Designing an antibody against a VRR-NUC domain-containing protein

The target is a VRR-NUC domain-containing protein from Enterobacterales: MRGGKVKKIRHEPELEEQAALIKWADKTVIDGIKIGEYLIHIPNEGRRGPKAARDAKRLGLRAGVSDLFLALPRGGYAGLWLEMKAIDGKPTAEQVSWLNKMIGSGYAAILCYGFVQAKERIMAYVNQD

The starting antibody Fv, numbered sequentially along each chain, is: VH: QVQLVQSGAELKKPGSSVKVSCKASGYTFTDYLMNWVKQAPGQGLEWIGRIDPLGGYTHYNQDFKDKATLTVDKSTNTAYMELSSLRSEDTAVYYCARDSHSSAADWGQGTLVTVSS VL: DIQMTQSPSTLSASVGDRVTITCKASENVVNYVSWYQQKPGKAPKLLIYGANKLQTGVPSRFSGSGSGTDFTLTISSLQPDDFATYYCGQGLQLPITFGQGTKVEVK

Backbone model:
């Protein structure tokens, strides 16, 4: 170790963390409910040319809308909005504003850094009465 | 019950390195992120970074990016923090803390690292 | 980075008093605020998460409130065991940041 640093472990990309969550959700059954059947991806990201971007906006694409929505009412909430970040990511102001708006509208809304945290938060949400 | 047991106090010379361990029990180690926190004598809390024990991925506070290295050993349910190029300012108690509900929910007992000529 | 500003720095109180500690975030942290208690020589202990959720095993005299940028920890009737230092922290945005602490001491 003389004169050098231990090589730091690189983080997994945001896409791979979300894909891992979806894979987990599709295999997970709680109280007879397969979580993946209710976990919806909101496709508000990705590269677009000018025409595709205009079309998406015309059809209701909104800045800051969270990547995922769990369409299961629990604990008095109408559902769960989930913003996924890679462990080194940072939420935008629009994403923070959306989460805050959803909380004020009767939803649960969370921001998670990676699959492990997202899984833990979904499990906590689903297990509410 | 959730328990985080850290390695014992360390007395180190400037320029050396130290590796602090944090052995977890009472829960599934790979289901929760692990945070590391510094508390200098008489001071508040400063977040160093955290590690995802499932994949080994990390995020560091920029102030610690070239100071701290976080790793895990899944076979022993142990998290590690290595501090390099120690200076007197690195004298502090260092905590591991399990992340739950986006909070530092369960804490180790702390490890005092003293850097002295 | 998000700054968490706690007040007061030190608070003198008697057993039975209602104690209020405030924490102000430099940016909107939604409800990603936690409160911690620390006694000399001990690790911090989580009291409140999600701004107002009581951690398991924490006495109900502790409560949290607030959203956005302004947050409050309240101890409804101070007990001898509650003389300690309290920290707020935010977990919305990395790096995680803490307030400077509030020492609650015997009047």
């Amino acid at each position: 170790m003389r004169g050098g640093k231990v090589k730091k472990i690189r983080h997994e990309p945001e896409l791979e963390e979300q894909a891992a969550l979806i894979k987990w959700a599709d295999k997970t059954v709680i109280d007879g409910i397969k979580i993946g059947e209710y976990l919806i991806h909101i496709p508000n990201e990705g590269r677009r040319g000018p025409k595709a971007a205009r079309d998406a906006k015309r059809l209701g694409l909104r800045a800051g809308v969270s990547d995922l929505f769990l369409a299961l009412p629990r604990g008095g909430y109408a559902g769960l909005w989930l913003e996924m970040k890679a462990i080194d990511g940072k939420p935008t102001a629009e994403q923070v504003s959306w989460l805050n708006k959803m909380i004020g509208s009767g939803y649960a809304a969370i921001l998670c850094y990676g699959f492990v945290q997202a899984k833990e938060r979904i499990m906590a949400y689903v297990n509410q009465d | 019950q959730v328990q985080l047991v850290q390695s014992g106090a360390e007395l180190k010379k400037p320029g050396s390195s130290v590796k602090v361990s944090c052995k977890a029990s009472g829960y599934t180690f790979t289901d929760y992120l692990m945070n590391w926190v510094k508390q200098a004598p008489g001071q508040g809390l400063e977040w160093i970074g955290r590690i995802d024990p499932l994949g080994g991925y990390t995020h560091y506070n920029q102030d610690f990016k070239d100071k701290a290295t976080l790793t895990v050993d899944k076979s022993t349910n142990t998290a590690y923090m290595e501090l390099s190029s120690l200076r007197s300012e690195d004298t502090a108690v260092y905590y591991c803390a399990r992340d739950s509900h986006s909070s530092a929910a369960d804490w180790g007992q702390g490890t005092l690292v003293t850097v002295s000529s | 980075d998000i700054q968490m500003t706690q007040s007061p720095s030190t608070l003198s109180a008697s057993v039975g008093d209602r104690v209020t500690i405030t924490c102000k975030a430099s940016e909107n942290v939604v409800n990603y605020v936690s409160w911690y208690q620390q006694k000399p020589g001990k690790a911090p202990k989580l009291l409140i998460y999600g701004a107002n959720k009581l951690q398991t095993g924490v006495p109900s005299r502790f409560s949290g409130s607030g959203s956005g940028t302004d947050f409050t920890l309240t101890i409804s009737s101070l007990q001898p065991d509650d003389f300690a230092t309290y920290y707020c922290g935010q977990g919305l945005q990395l790096p995680i940041t803490f307030g400077q602490g509030t020492k609650v001491e015997v009047k």

Every structure and effect described here comes from a computational prediction, not from a measurement.

What is the verdict on heavy-chain His101→Asp?

Result: Unfavourable, with far weaker predicted binding. His101, in CDR-H3, hydrogen-bonds through its backbone to the target's helical Glu120. With Asp, the model cannot place the antibody reliably. A negative charge beside that glutamate is a plausible cause. The starting design remains the reference.

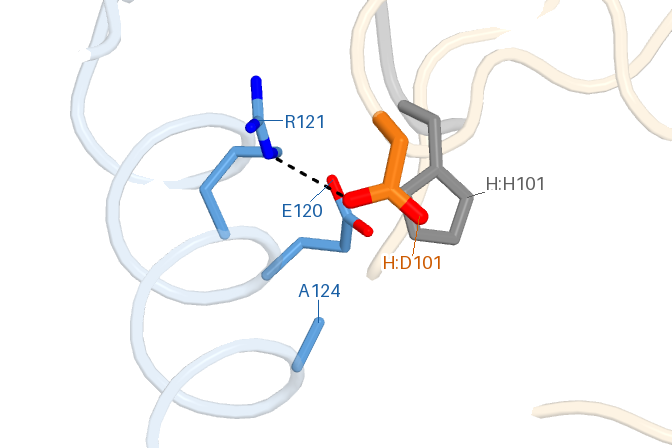
Heavy-chain His101→Asp near target Glu120, Arg121 and Ala124, with the old side chain gray, the new one orange and target residues blue. The close-ups each come from a single predicted structure, whose polar contacts are dashed; the text counts only contacts that most of the models share.

Do heavy-chain Gly56→Thr and Thr58→Val give the target a stronger partner than the reference?

Result: No, a much weaker one is predicted. In CDR-H2, Gly56 makes no consistent target contact and Thr58 only grazes the target's Ile87, yet the variant has no dependable binding position. Such sparse contacts do not explain the loss, though replacing a flexible glycine might strain the loop. Both changes are dropped.

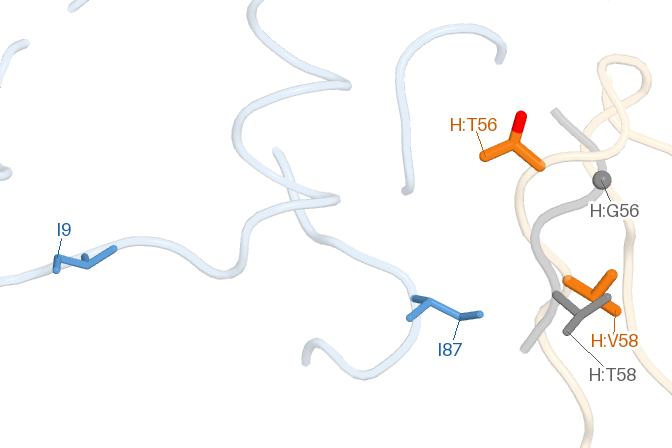
Heavy-chain Gly56→Thr and Thr58→Val, with target Ile9 and Ile87.

Is heavy-chain Asp99→His with light-chain Leu94→Ile harmful or helpful to the complex?

Result: Very harmful, in the prediction. Heavy-chain Asp99 in CDR-H3 hydrogen-bonds to target Gln117, and light-chain Leu94 in CDR-L3 rests against target Tyr113. The variant's placement is too uncertain to read new contacts. Swapping a carboxylate for a ring could break the bond, and moving leucine's branch point could spoil the fit. Neither change is kept.

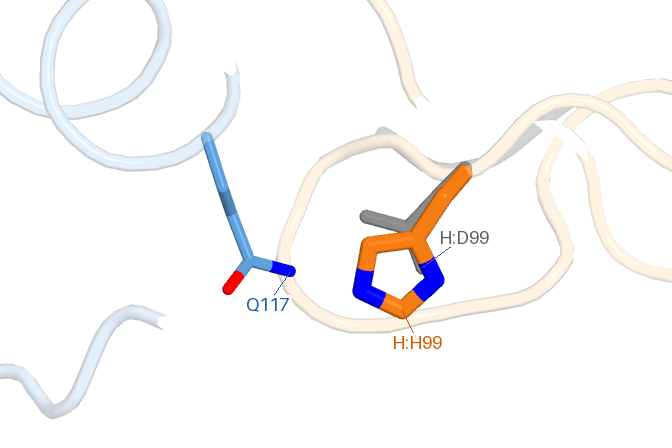
Heavy-chain Asp99→His near target Gln117, with the variant laid onto the earlier design's pose.

Can heavy-chain Gly55→Lys be regarded as beneficial for engaging the target?

Result: Yes, it is predicted to be beneficial. Gly55 in CDR-H2 has no steady contact, whereas the long, positive lysine forms a salt bridge with the target's helical Glu17. That glutamate also lies near heavy-chain Asp52, so the lysine may offset their repulsion as well. This variant becomes the reference.

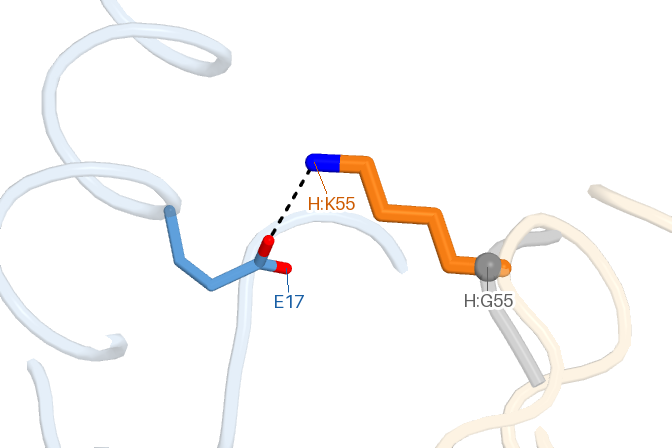
Heavy-chain Gly55→Lys with target Glu17.

Is the heavy-chain His101→Asn variant worth pursuing for binding?

Result: No, it is predicted to bind far worse. Asn keeps the backbone hydrogen bond to target Glu120, but the antibody shifts and light-chain Gln93 loses contact with target Pro91. Since Asn is neutral, charge cannot be the whole story at this position, and histidine's shape may help seat the loop. The reference keeps His101.

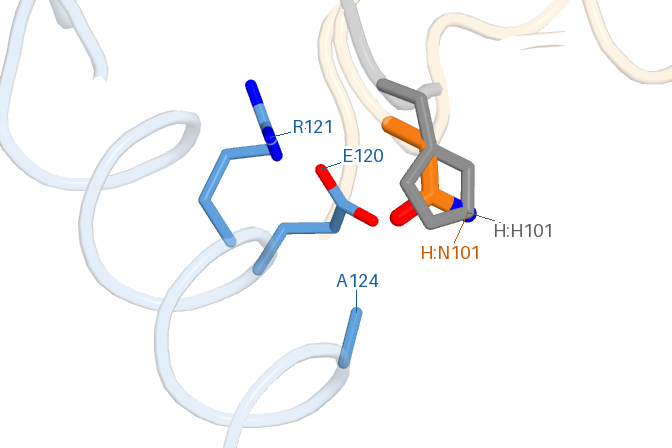
Heavy-chain His101→Asn near target Glu120, Arg121 and Ala124.

Is it true that heavy-chain Tyr32→His together with light-chain Tyr32→His would leave binding unaffected?

Result: No, predicted binding rises. In CDR-H1, histidine lies against target Glu120 just as tyrosine does. In CDR-L1, it keeps the contact with target Ile110 and the hydrogen bond to the backbone of target Leu111, but no longer packs against that leucine. Light-chain Gln93 also leaves target Pro91. These contacts do not explain the gain, which belongs to the pair. Both histidines enter the reference.

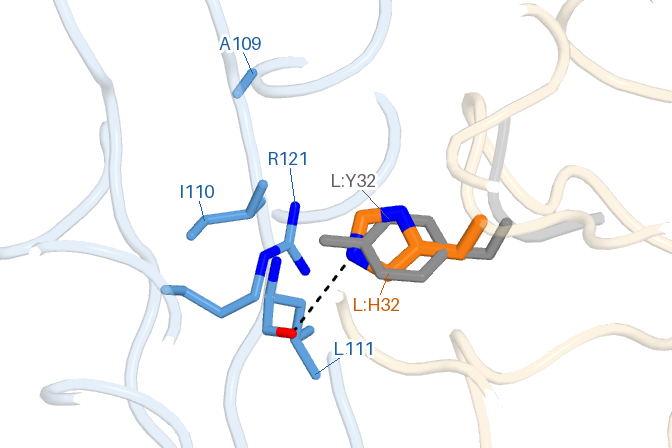
Light-chain Tyr32→His beside target Ala109, Ile110, Leu111 and Arg121.

What is the verdict on heavy-chain Asp31→Asn with light-chain His32→Tyr?

Result: Unfavourable, with weaker predicted binding. In CDR-H1, the salt bridge from Asp31 to target Lys119 becomes a hydrogen bond from neutral Asn. Light-chain Tyr32 recovers its packing with target Leu111, and light-chain Gln93 returns to target Pro91. The lost charge pairing, the returning tyrosine or both could be responsible. The reference stands.

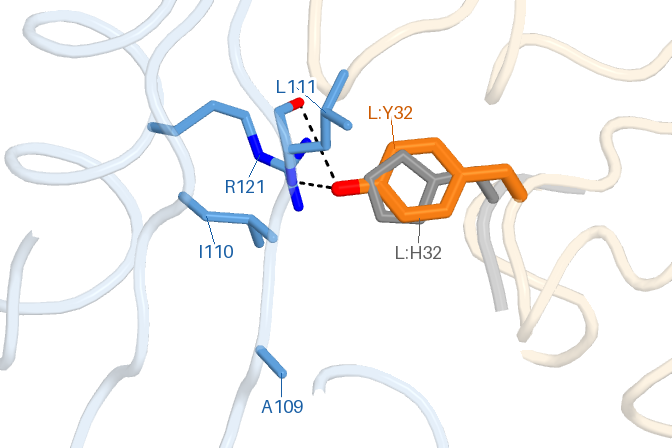
Light-chain His32→Tyr beside target Ala109, Ile110, Leu111 and Arg121.

Do heavy-chain His101→Trp and Ser102→Tyr give the target a stronger partner?

Result: No, a weaker one is predicted. Trp101 spreads over target Ile110, Arg121, Ala124 and Tyr125, while Tyr102 touches Ile110 and hydrogen-bonds to the backbone of target Ala109. Heavy-chain Asp99 gains a salt bridge to target Arg121, and light-chain Gln93 meets target Pro91. However, the hydrogen bonds from His101 to target Glu120 and from Ser102 to Arg121 are gone. Extra aromatic surface apparently does not make up for the original polar fit, and the pair is set aside.

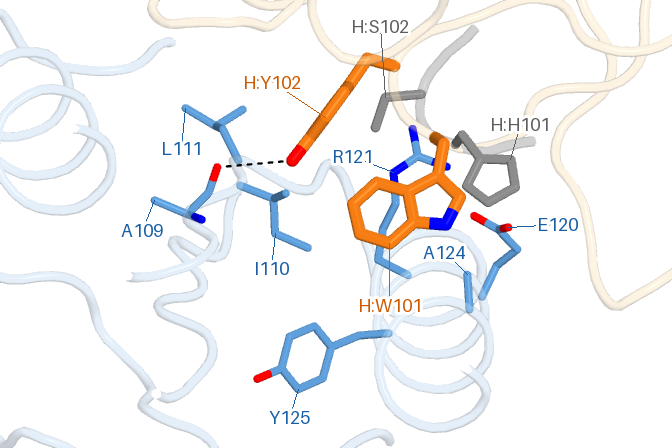
Heavy-chain His101→Trp and Ser102→Tyr among target Ala109, Ile110, Glu120, Arg121, Ala124 and Tyr125.

Is heavy-chain His101→Asp harmful or helpful in the present reference?

Result: Harmful, according to the model, though less so than in the starting design. The backbone bond to target Glu120 survives and light-chain Gln93 gains contact with target Pro91. But Asp101 puts its negative charge close to Glu120, and repulsion probably contributes to the loss. His101 stays.

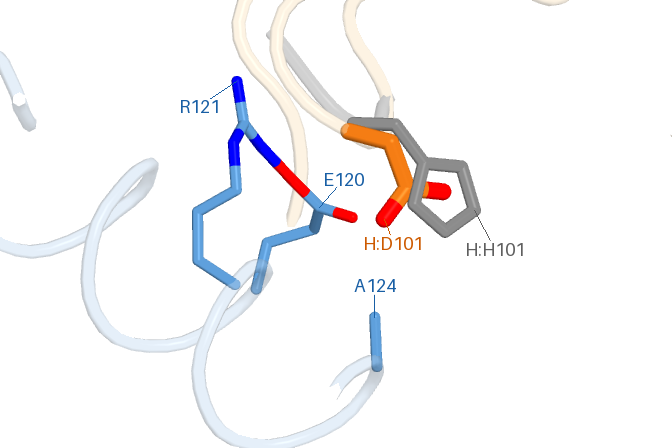
Heavy-chain His101→Asp with target Glu120, Arg121 and Ala124.

Can heavy-chain Arg50→Leu with light-chain His32→Asp be regarded as beneficial?

Result: Yes, the prediction favours it. In CDR-H2, Arg50 lies against target Tyr113, whereas Leu50 meets the target's loop residue Ile87, a natural hydrophobic partner. Light-chain Asp32 gives up the histidine's contacts with target Ile110 and Leu111 and makes no lasting ones of its own. Meanwhile, light-chain Leu94 gains a backbone hydrogen bond to Tyr113. The two changes may let CDR-L3 settle better against that strand, though their shares cannot be separated. This variant is the new reference.

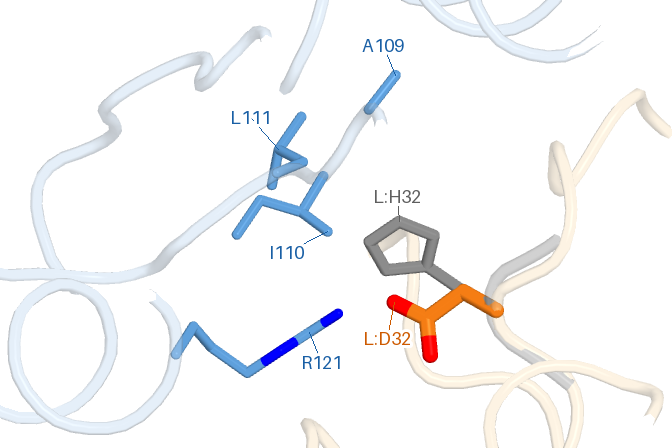
Light-chain His32→Asp near target Ala109, Ile110, Leu111 and Arg121.

Is the variant with heavy-chain Asp31→Met and Leu50→Met worth pursuing?

Result: No, its predicted binding is far worse. In the reference, Asp31 pairs with target Lys119 and Leu50 fits against target Ile87. With the methionines, the model finds no convincing arrangement. Met cannot form the salt bridge, and its flexible chain may fit Ile87 less snugly than leucine does. Both changes are discarded.

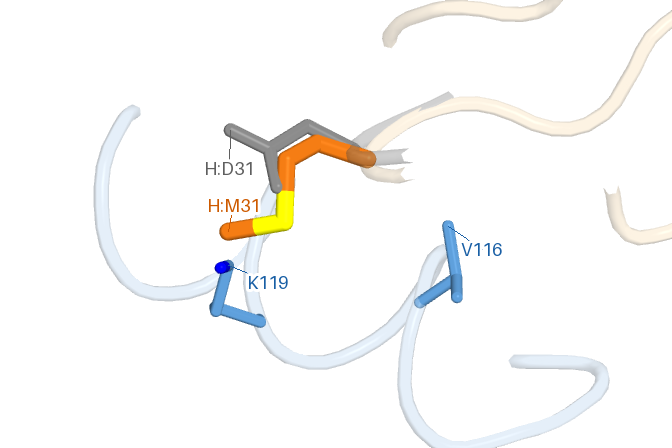
Heavy-chain Asp31→Met near target Val116 and Lys119, with the variant laid onto the earlier design's pose.

Is it true that heavy-chain Ser102→Ala with light-chain Gly91→Ser would leave binding unaffected?

Result: Yes, predicted binding is essentially unaffected. Without the hydroxyl, heavy-chain Ala102 loses the hydrogen bond to target Arg121 and only brushes it and target Gln117. Light-chain position 91, in CDR-L3, skims target Tyr113 either way, while light-chain Leu94 loses its backbone bond to that tyrosine. Neither bond appears indispensable here. The reference is retained.

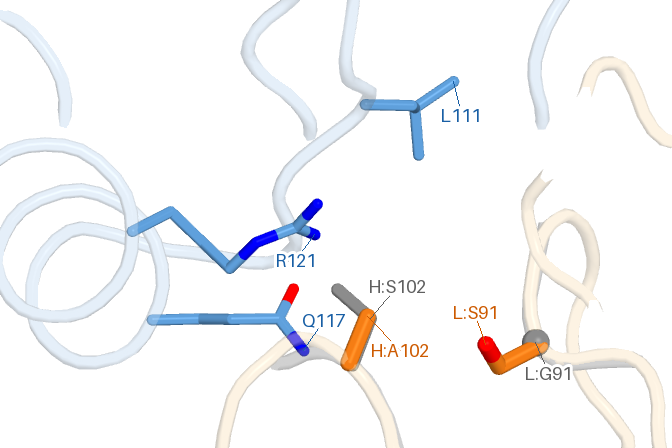
Heavy-chain Ser102→Ala and light-chain Gly91→Ser, with target Leu111, Gln117 and Arg121.

What is the verdict on heavy-chain Tyr57→Leu?

Result: Neutral, with predicted binding about the same. Both side chains lie against target Ile87, suggesting that this CDR-H2 position needs a nonpolar surface more than a ring or hydroxyl. Tyr57 remains in the reference.

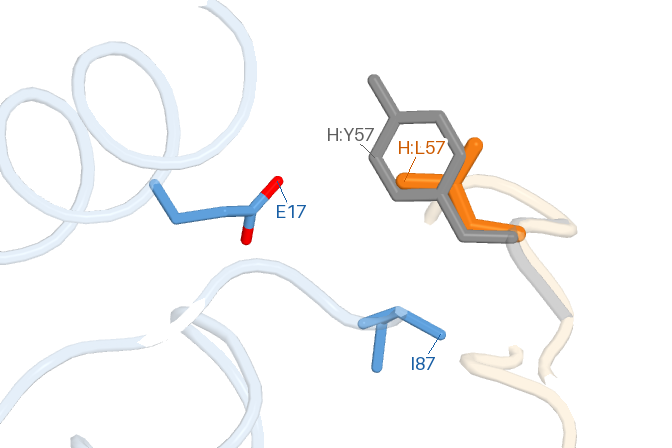
Heavy-chain Tyr57→Leu with target Glu17 and Ile87.

Do heavy-chain His101→Asp and Ser103→Thr give the target a stronger partner?

Result: No, an equivalent one is predicted. Asp101 keeps the backbone bond to target Glu120 and touches target Ala124. Thr103 just reaches target Arg121, where Ser103 has no steady contact. Heavy-chain Asp99 now packs against target Gln117 and forms a salt bridge with Arg121, while hydrogen bonds from heavy-chain Ser102 to Arg121 and from light-chain Lys53 to target Tyr77 disappear. Gains and losses may cancel. Asp101 is tolerated here, but whether Thr103 or the updated reference allows this is unclear. The pair is not adopted.

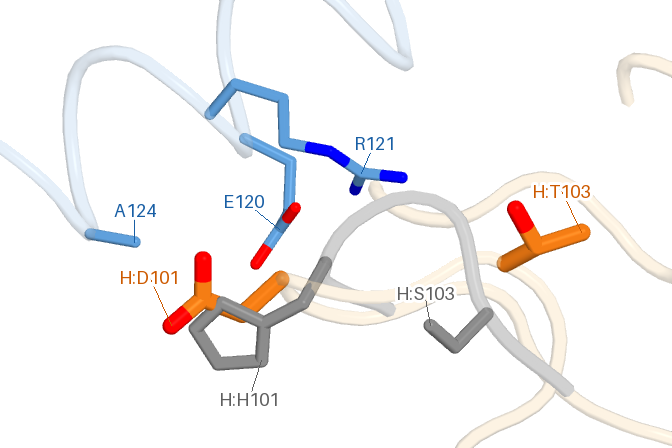
Heavy-chain His101→Asp and Ser103→Thr near target Glu120, Arg121 and Ala124.

Is heavy-chain His32→Tyr with light-chain Asp32→Tyr harmful or helpful to the complex?

Result: Harmful, by the prediction. Heavy-chain position 32 touches target Glu120 either way. Light-chain Tyr32 regains its packing with target Ile110 and Leu111 and its bond to the Leu111 backbone. Yet light-chain Gln93 moves from target Lys90 to Pro91, and light-chain Leu94 loses its backbone bond to target Tyr113. The light-chain tyrosine may favour a poorer seating, although it is never changed alone. The reference is unchanged.

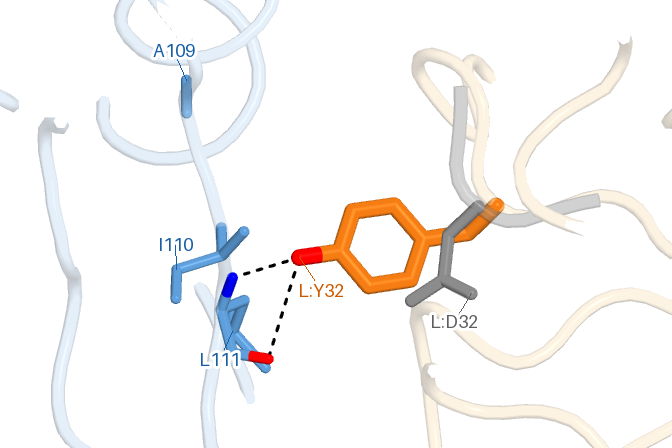
Light-chain Asp32→Tyr beside target Ala109, Ile110 and Leu111.

The best design carries heavy-chain Tyr32→His, Arg50→Leu and Gly55→Lys, plus light-chain Tyr32→Asp. It has a confidently modelled interface and is predicted to bind far better than the start: VH: QVQLVQSGAELKKPGSSVKVSCKASGYTFTDHLMNWVKQAPGQGLEWIGLIDPLKGYTHYNQDFKDKATLTVDKSTNTAYMELSSLRSEDTAVYYCARDSHSSAADWGQGTLVTVSS VL: DIQMTQSPSTLSASVGDRVTITCKASENVVNDVSWYQQKPGKAPKLLIYGANKLQTGVPSRFSGSGSGTDFTLTISSLQPDDFATYYCGQGLQLPITFGQGTKVEVK

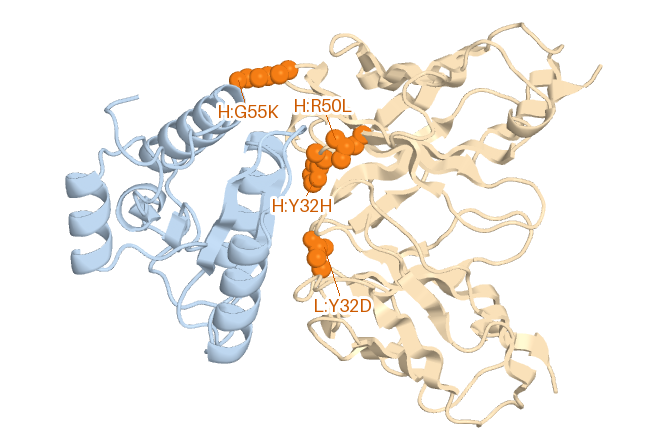
The final complex, with the target pale blue, the antibody pale orange and side chains that differ from the start as orange spheres.

What does this target want from a binder? The predictions favour opposite charges for its Glu17 and Lys119, supplied by heavy-chain Lys55 and Asp31. Only Lys55 has a benefit shown in isolation, but both variants that remove Asp31 fare worse. Along the target helix bearing Gln117, Glu120 and Arg121, they favour the polar heavy-chain run of Asp99, Ser100, His101 and Ser102. No replacement for His101 improves on it, whereas Ala102 is tolerated in the pairing tried.

The modelled interface also gives the target's greasy side chains nonpolar partners. Heavy-chain Leu33, Leu50 and Tyr57 (or Leu57) cover target Ile87, and heavy-chain Leu54 meets target Phe115 and Val116. Light-chain Val30 lies against target Leu99 and Ile103, while light-chain Leu92 and Leu94 hold target Val96 and Tyr113.

The predictions argue against the paired changes at heavy-chain Gly56 and Thr58, against His at heavy-chain 99 combined with Ile at light-chain 94, and against paired bulky aromatics at heavy-chain 101 and 102. An acid beside target Glu120 is risky, and both variants restoring light-chain Tyr32 lose ground despite that residue's added contacts. Overall, they favour matched charge and shape over simply touching more of the target.